# Designing a minibinder for taurine--pyruvate aminotransferase

Our target is bacterial taurine--pyruvate aminotransferase, possibly just one domain of it: MACAVALANIQIIQSQNLVGHVHDDVGPYLAEAYALLGEHPLVGAAETCGLMGALLLVQDKAKLTPFDAAVGIGMVCRGHCFANGLIMRAVGNRMIIAPPLVITRRQIDEMVALIRRCLDLTLADVRRNGWDR

Our starting binder is a miniprotein of 81 residues: GLSEDVKEFIKKFVQFLQEFLTGEDEEDRKFLTGVVQEMLELFGGPNEEAIDEMAEIFKEYMDESSFKVAEKAVEHHRHHH

Predicted starting complex, target first:
Amino acid sequence: MACAVALANIQIIQSQNLVGHVHDDVGPYLAEAYALLGEHPLVGAAETCGLMGALLLVQDKAKLTPFDAAVGIGMVCRGHCFANGLIMRAVGNRMIIAPPLVITRRQIDEMVALIRRCLDLTLADVRRNGWDR
Amino acid sequence: GLSEDVKEFIKKFVQFLQEFLTGEDEEDRKFLTGVVQEMLELFGGPNEEAIDEMAEIFKEYMDESSFKVAEKAVEHHRHHH
């Protein structure tokens, strides 16, 4: 009984510390990085919740013109991410980013740099294939 | 049990996921399973009351197909703890 109660208390404290870490440290840090990714030519919107992000990939950023679904732009970008060691989910024209909740600022920097590289590669594909017309 | 701050965090996390994912797509189910498993390990561990509270949040804020995925993850988590 006493050991089980003590273990439950430790887990409650650890979960509260994790939420605090996300809320006060890595969450705000990553939110700014997501906003900077929103400046990329392919990104029409960057939505965030905690450490999660959703990047909407658009054909025309000024008008928020969607890519034709047949292009599979999210899967193209996911392919680059996968080839570069980043696993993310593509849902239609959106990239869903869900890093581990115990991520550090250094790991965020590395992840964001990789996402930017993958967006650059995707943009090169768009231009090469004429998907921006 | 889970603190109100942790419950609110999990609720917002689940609500965000439900904007983009459906439990009817196999790739979405795989992604959802992984995220739910991580949350169960980090916030629940072996704590049955916390796991029950998380399952209640999943039930309330996920659509039926997504909840079936989360329910399987909860059952798996309980079996291994």

The site combines a helical face of the target, including Ser15, Leu18 and Val19, with strands carrying Glu47, Met52, Arg89 and Ile96, and a loop around Leu101. The binder meets it mainly with its first two helices. Everything we will see, structures and outcomes alike, is a model's prediction, plausible but untested by experiment.

Each candidate is made from the best design so far, which we call the reference, and is compared with it.

Candidate 1. We swap phenylalanine 13 to glutamate in the binder's first helix, where the ring rests against the target's Met52. When this swap is applied, predicted binding strengthens greatly, and the candidate becomes the reference. Glutamate still touches Met52, while in the second helix the binder's Glu38 settles against the target's Pro100 and Leu101. Perhaps a slender, flexible side chain lets the binder seat better than a rigid ring does. Nothing here shows that the negative charge itself matters.

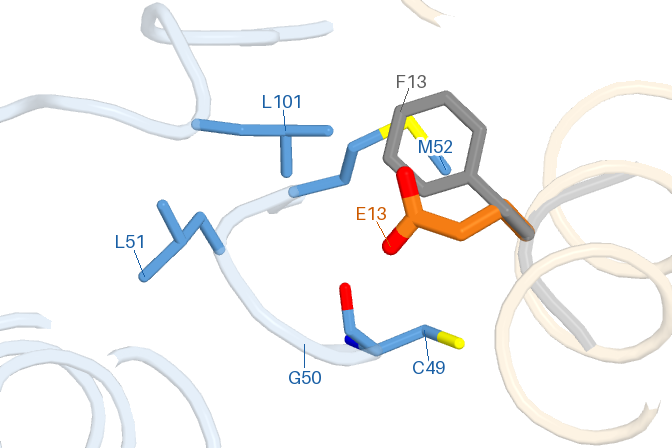
Phenylalanine 13 to glutamate near the target's Gly50, Met52 and Leu101, with the old side chain gray, the new one orange and target residues blue. The close-ups each come from a single predicted structure, whose polar contacts are dashed; the text goes by what most predictions agree on, which may be fewer bonds.

Candidate 2. Next door, we swap lysine 12 to alanine. The lysine only grazes the target's Cys49. In the model, this neither helps nor hurts binding, so the reference stays. Alanine grazes Cys49 too, which suggests that the long, charged chain contributes little at this spot.

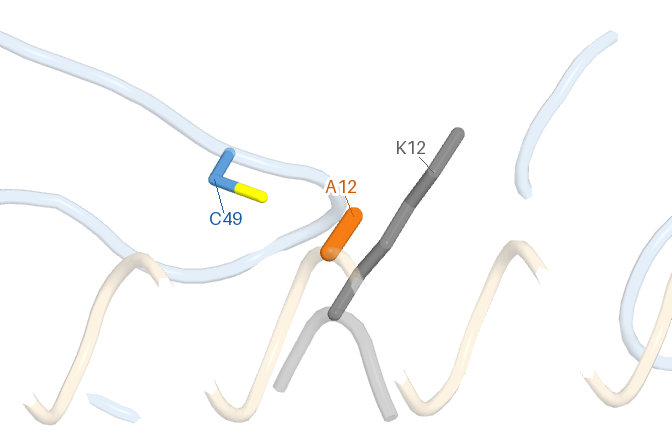
Lysine 12 to alanine beside the target's Cys49.

Candidate 3. In the second helix, we swap leucine 42 to tyrosine. The leucine lies against the target's Leu18 and Leu101. Relative to the reference, this candidate is predicted to bind about the same, and we leave it behind. Tyrosine keeps those partners and reaches the target's Val102. Elsewhere, the binder's Ser3 hydrogen-bonds to the target's Gln16, and its Phe16 reaches the target's Ala54. So extra contacts need not add up to a better design.

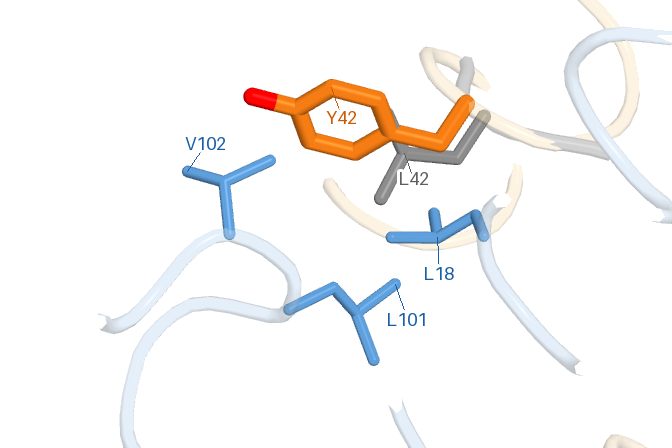
Leucine 42 to tyrosine with the target's Leu18, Leu101 and Val102.

Candidate 4. We make two swaps in the second helix, valine 35 to isoleucine and valine 36 to isoleucine. The first valine just brushes the target's Ala98, and the second makes no lasting contact. Honestly, this pair looks like an improvement in predicted binding, and we carry both forward. The binder's Ile35 now sits snugly against Ala98, while its Ile36 stays clear of the target. An extra carbon may fill a small gap at 35, although 36 could help within the binder, and we cannot divide the credit.

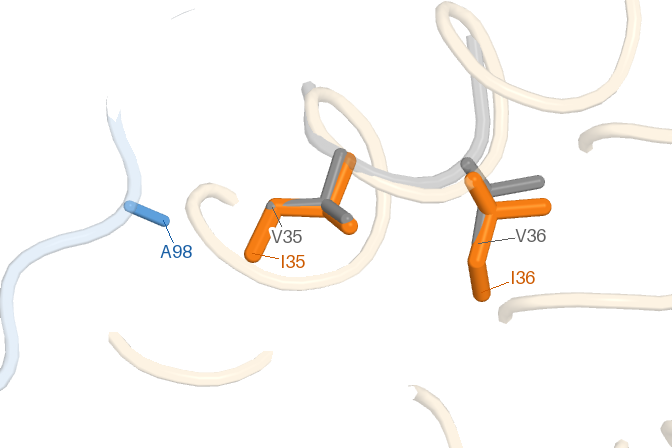
Valine 35 to isoleucine and valine 36 to isoleucine, shown with the target's Ala98.

Candidate 5. We swap leucine 42 to tyrosine in this new reference, where the leucine touches the target's Leu18, Leu101 and Val102. With the swap applied, predicted binding persists essentially unchanged, and the reference stands. Tyrosine holds on to Leu18 and Val102 but gives up Leu101. Either side chain seems able to cover this greasy patch.

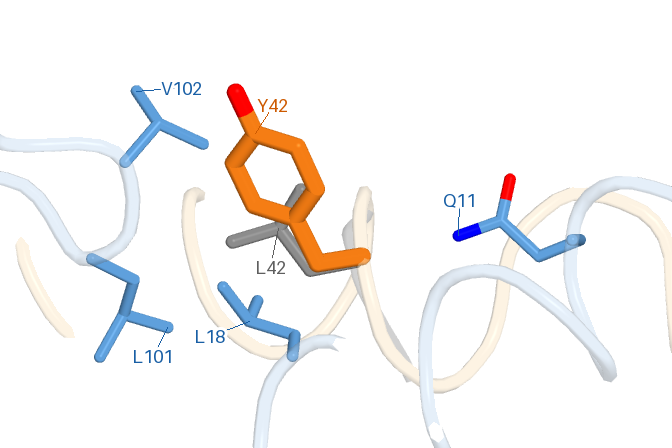
Leucine 42 to tyrosine among the target's Gln11, Leu18, Leu101 and Val102.

Candidate 6. Along the first helix, we swap phenylalanine 9 to methionine, phenylalanine 16 to valine, leucine 17 to aspartate and glutamate 19 to aspartate. The binder's Phe9 touches the target's Val19, Val22 and Leu101, and its Phe16 spans the target's Glu47 to Cys49, plus Met52 and Gly53. Its Leu17 touches the target's Met52, and its Glu19 sits near the target's like-charged Glu47. Evaluated together, these swaps badly hurt computed binding, so we keep the reference. The model can no longer place the binder with confidence. Removing two rings and putting a charge beside Met52 probably undermines the hydrophobic face, but we cannot blame any single swap.

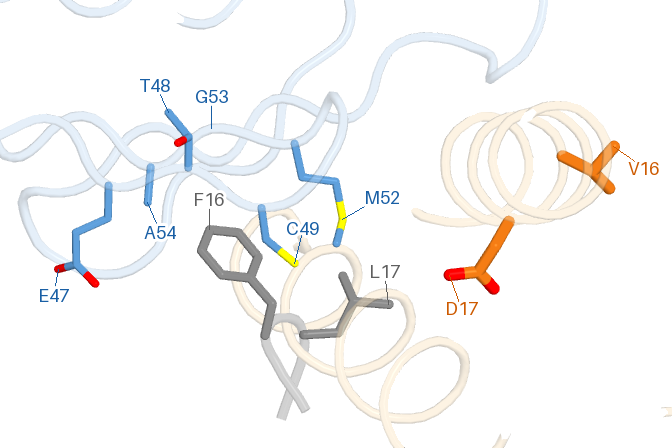
Phenylalanine 16 to valine and leucine 17 to aspartate, overlaid on the earlier design's pose, near the target's Glu47, Cys49 and Met52.

Candidate 7. We swap glutamate 13 to arginine, glutamine 18 to methionine, glutamate 19 to lysine and leucine 42 to tyrosine. Beforehand, the binder's Glu13 touches the target's Met52, its Gln18 has no regular partner, and its Glu19 faces the target's Glu47. Its Leu42 covers the target's Leu18, Leu101 and Val102. Relative to the reference, this candidate is predicted to bind better, and all four swaps go forward. The new Arg13 keeps Met52 and hydrogen-bonds to the backbone of the target's Gly50, which the binder's Phe9 now touches too. The new Lys19 forms a salt bridge with Glu47, while Met18 stays off the target. The new Tyr42 keeps Leu18 and Val102 and makes a backbone hydrogen bond with the target's Gln11. The binder's Phe31, meanwhile, loses the target's Met88. Since tyrosine alone made no difference, the charge pairing at 19 and the hydrogen bond at 13 are attractive explanations, though neither is tested separately.

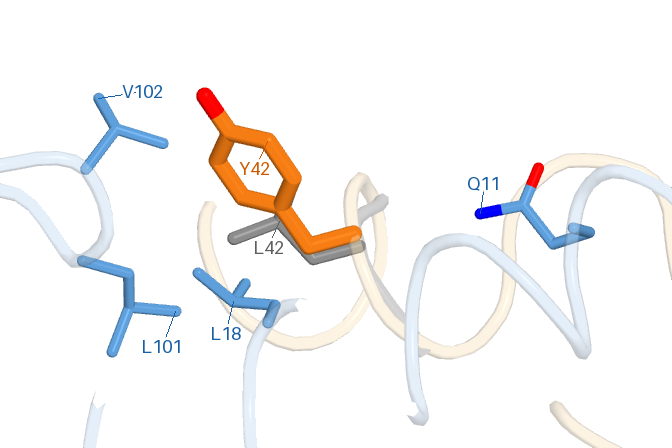
Leucine 42 to tyrosine, shown with the target's Gln11, Leu18, Leu101 and Val102.

Candidate 8. We swap arginine 13 to lysine, leucine 17 to phenylalanine, phenylalanine 20 to histidine and asparagine 47 to aspartate. The arginine engages the target's Gly50 and Met52, and the leucine also touches Met52. The phenylalanine lies against the target's Ala54, Arg94 and Ile96, and the asparagine, in a loop, skims the target's Ala8 and Ile12. Frankly, the prediction looks like a long step backward, and the reference holds. Lysine keeps Met52 but loses the hydrogen bond. The new phenylalanine adds the target's Ala98, histidine keeps its predecessor's partners, and aspartate drifts out of contact. The binder's Val6 loses the target's Gln16 and Val19, and its Phe9 trades Gly50 for the target's His23. The first helix may have shifted, with a lost bond, added bulk and a more polar ring all possible causes.

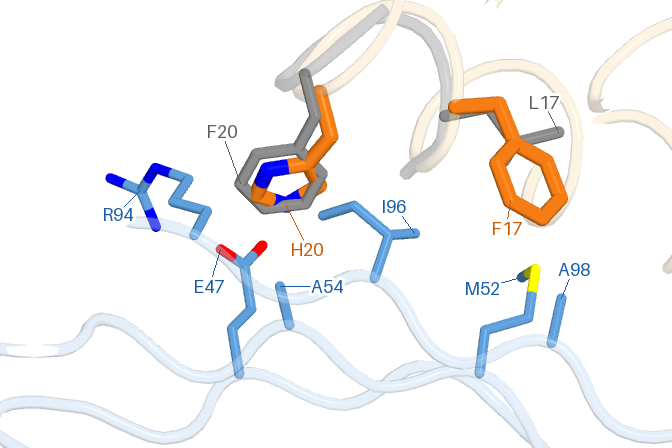
Phenylalanine 20 to histidine and leucine 17 to phenylalanine near the target's Met52, Ala54, Arg94, Ile96 and Ala98.

Candidate 9. In the loop after the second helix, we swap glycine 45 to tyrosine and asparagine 47 to tyrosine. The glycine lightly touches the target's Gln11, and the asparagine its Ala8 and Ile12. When both swaps are applied, binding is expected to weaken sharply, so we adopt neither. The binder's Tyr45 only skims the target's Ser15, and its Tyr47 finds no partner. Some contacts appear elsewhere, but the binder's Ser3 and Val6 lose the target's Gln16, and Val6 also loses the target's Val19. Glycine and asparagine allow tight backbone turns, so bulky rings may reshape this loop and unsettle the pose.

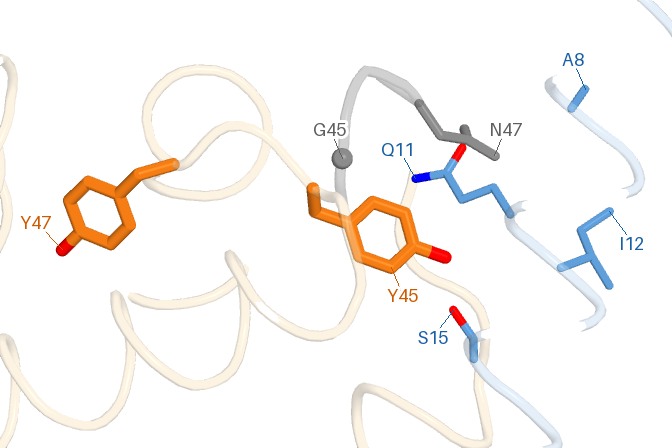
Glycine 45 to tyrosine and asparagine 47 to tyrosine beside the target's Ala8, Gln11, Ile12 and Ser15.

Candidate 10. We swap glutamate 38 to tyrosine in the second helix. The glutamate rests against the target's Pro100 and Leu101 and hydrogen-bonds to the Leu101 backbone. In the model, this swap hurts binding severely, and we set it aside. Yet tyrosine keeps the same partners, including a hydrogen bond to that backbone. The contacts do not explain this result.

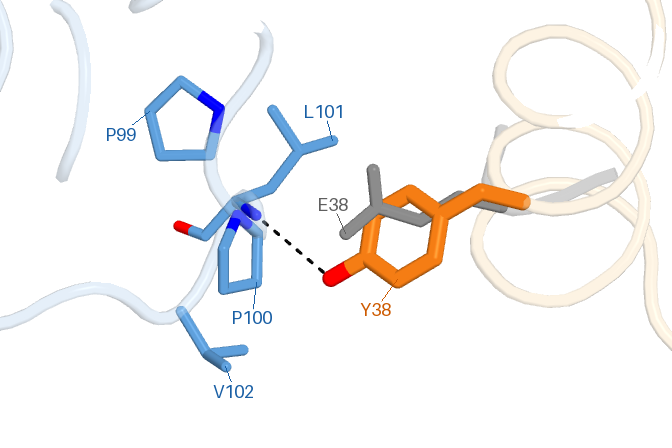
Glutamate 38 to tyrosine at the target's loop from Pro99 to Val102.

Candidate 11. At the same position, we swap glutamate 38 to leucine, again replacing the residue that engages the target's Pro100 and Leu101. Relative to the reference, this candidate is predicted to bind far worse, and glutamate stays. Leucine cannot hydrogen-bond through its side chain, and it loses its hold on the target. Taking tyrosine and leucine together, we might infer that this loop prefers the particular shape and charge of glutamate, a strong acceptor for a backbone NH.

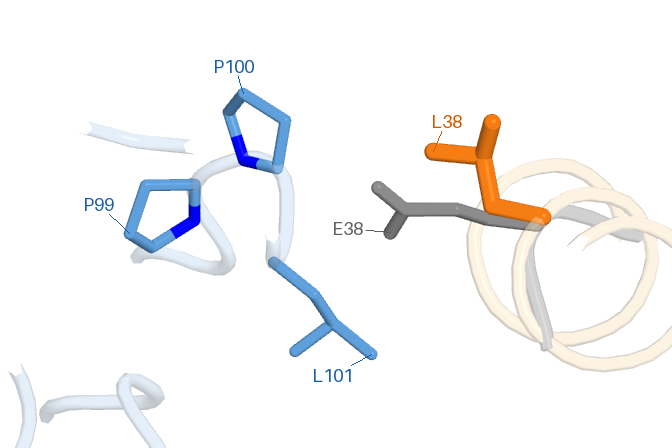
Glutamate 38 to leucine near the target's Pro99, Pro100 and Leu101.

Candidate 12. We pair valine 6 to leucine, in the first helix, with glutamate 38 to leucine. The valine nestles against the target's Ser15, Gln16 and Val19, and the glutamate holds the target's Pro100 and Leu101. This pair looks like a major setback for predicted binding, so the reference is unchanged. The binder's Leu6 merely grazes the target's Val19, its Leu38 grazes the target's Ile10, and its Ser3 loses the target's Gln16. The swap at 38 is damaging by itself, so we can say only that leucine at 6 does not rescue it.

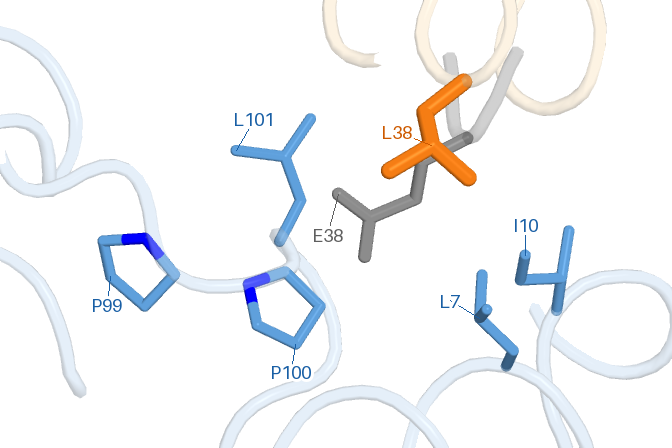
Glutamate 38 to leucine with the target's Leu7, Ile10, Pro100 and Leu101.

Candidate 13. We swap phenylalanine 16 to tyrosine, leucine 21 to valine, phenylalanine 31 to serine and phenylalanine 43 to isoleucine. The binder's Phe16 covers the target's Glu47 to Cys49 and Met52 to Ala54, and its Leu21 brushes the target's Arg89 and Val91. Its Phe31 lies over the target's Arg89 and Ile96 to Ala98, and its Phe43 meets the target's Ser15, Leu18, Val19 and Leu101. With these swaps applied, modelled binding weakens drastically, and we keep none. No reliable pose emerges. Altering three well-seated rings at once probably disrupts too much packing, though their separate costs are unknown.

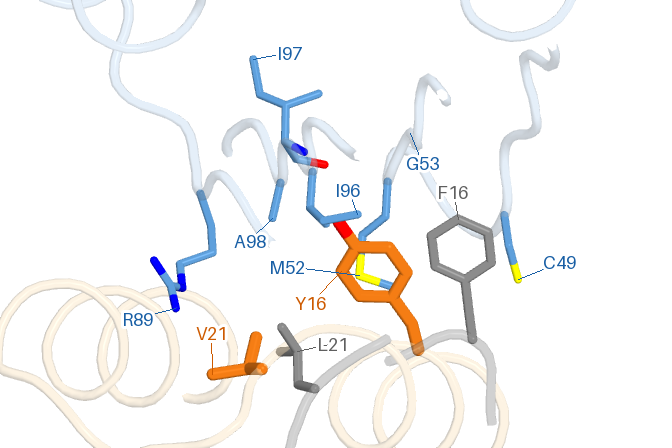
Phenylalanine 16 to tyrosine and leucine 21 to valine, superimposed on the earlier design's pose, with the target's Cys49, Met52, Arg89 and Ile96.

Candidate 14. We swap phenylalanine 16 to isoleucine and phenylalanine 43 to tyrosine. The first ring covers the target's strands around Cys49 and Met52, and the second sits between the target's helical face and Leu101. The pair proves very harmful to computed binding, and the reference remains. Again the model is unsure where the binder goes. Branched isoleucine may be a poor substitute for a flat ring, and tyrosine may push a hydroxyl into greasy surroundings. Either or both could be responsible.

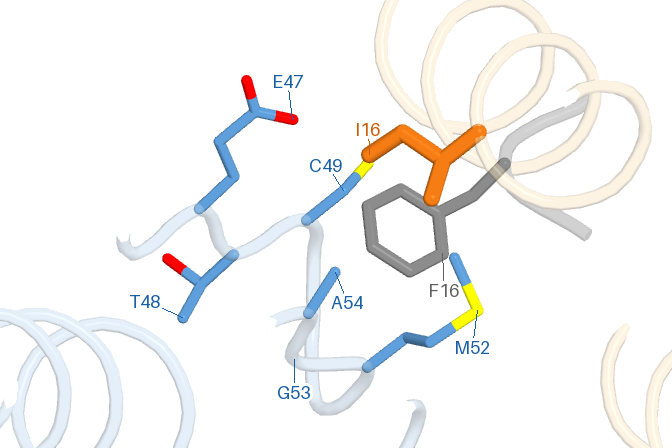
Phenylalanine 16 to isoleucine over the target's Glu47 to Cys49 and Met52 to Ala54.

Candidate 15. In the loop between the first two helices, we swap leucine 21 to asparagine and aspartate 25 to glycine. The leucine brushes the target's Arg89 and Val91, and the aspartate forms a salt bridge with Arg89. Relative to the reference, the candidate is predicted to bind worse, and we pass it over. Neither new residue stays in touch with the target. Losing the salt bridge is a plausible cause, but so is a looser loop.

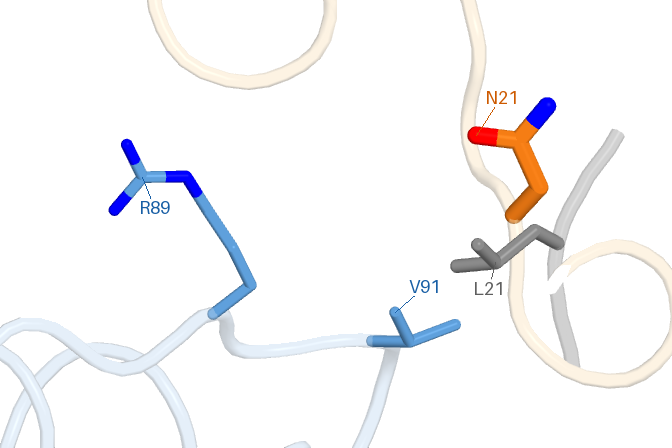
Leucine 21 to asparagine near the target's Arg89 and Val91.

Candidate 16. We swap phenylalanine 16 to glutamine by itself, replacing the ring that spans the target's Glu47 to Cys49 and Met52 to Ala54. Honestly, this looks like a big step backward in predicted binding, and the reference stays. Glutamine retains only Cys49. The binder's Ser3 and Val6 also let go of the target's Gln16, and Val6 loses the target's Val19. This time the swap is isolated, and it suggests that the broad, nonpolar ring helps seat the whole first helix. That fits the combined swaps involving valine, tyrosine and isoleucine here too.

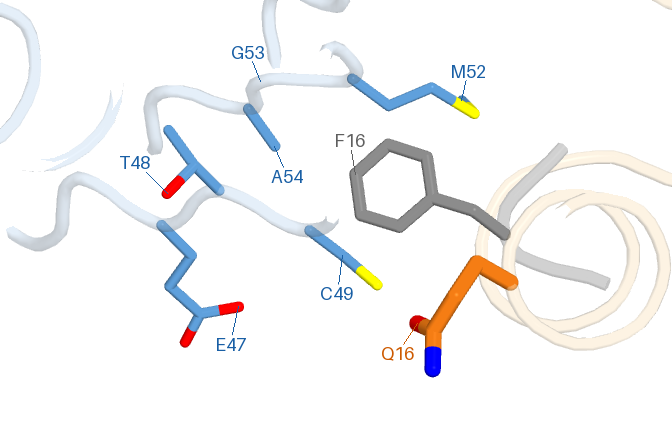
Phenylalanine 16 to glutamine against the target's Glu47 to Cys49 and Met52 to Ala54.

Our best design overall is therefore candidate 7: GLSEDVKEFIKKRVQFLMKFLTGEDEEDRKFLTGIIQEMLEYFGGPNEEAIDEMAEIFKEYMDESSFKVAEKAVEHHRHHH

It differs from the start by Arg13, Met18, Lys19, Ile35, Ile36 and Tyr42. It is predicted to bind far better than the starting design, and the model is confident about its interface.

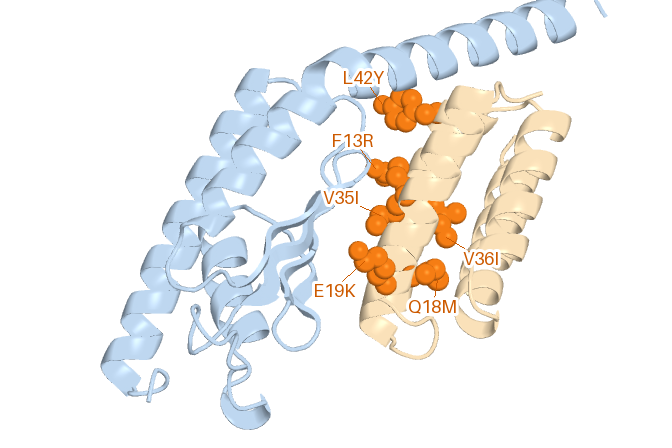
The whole final complex, with the target pale blue, the binder pale orange and side chains that differ from the start as orange spheres.

So what does this target want from a binder? The predictions favor a hydrophobic face built around the binder's Phe16, lying across the target's strands near Met52. The binder's Val6, Phe9, Leu17, Phe20, Phe31 and Phe43 complete that face, although they were changed only in combinations. Isoleucine at 35, introduced together with Ile36, fits against the target's Ala98. Position 42 accepts leucine or tyrosine, and position 12 tolerates alanine.

Around that face, the predictions favor well-placed polar side chains: glutamate at 38 for the target's Leu101 backbone, and a flexible chain at 13, with arginine able to reach the target's Gly50. With less certainty, they favor lysine at 19 opposite the target's Glu47, and aspartate at 25, which joins the binder's Asp28 in pairing with the target's Arg89. They argue against the original ring at 13, giving up Phe16 or Glu38, and loading the binder's loop with bulky rings at both 45 and 47.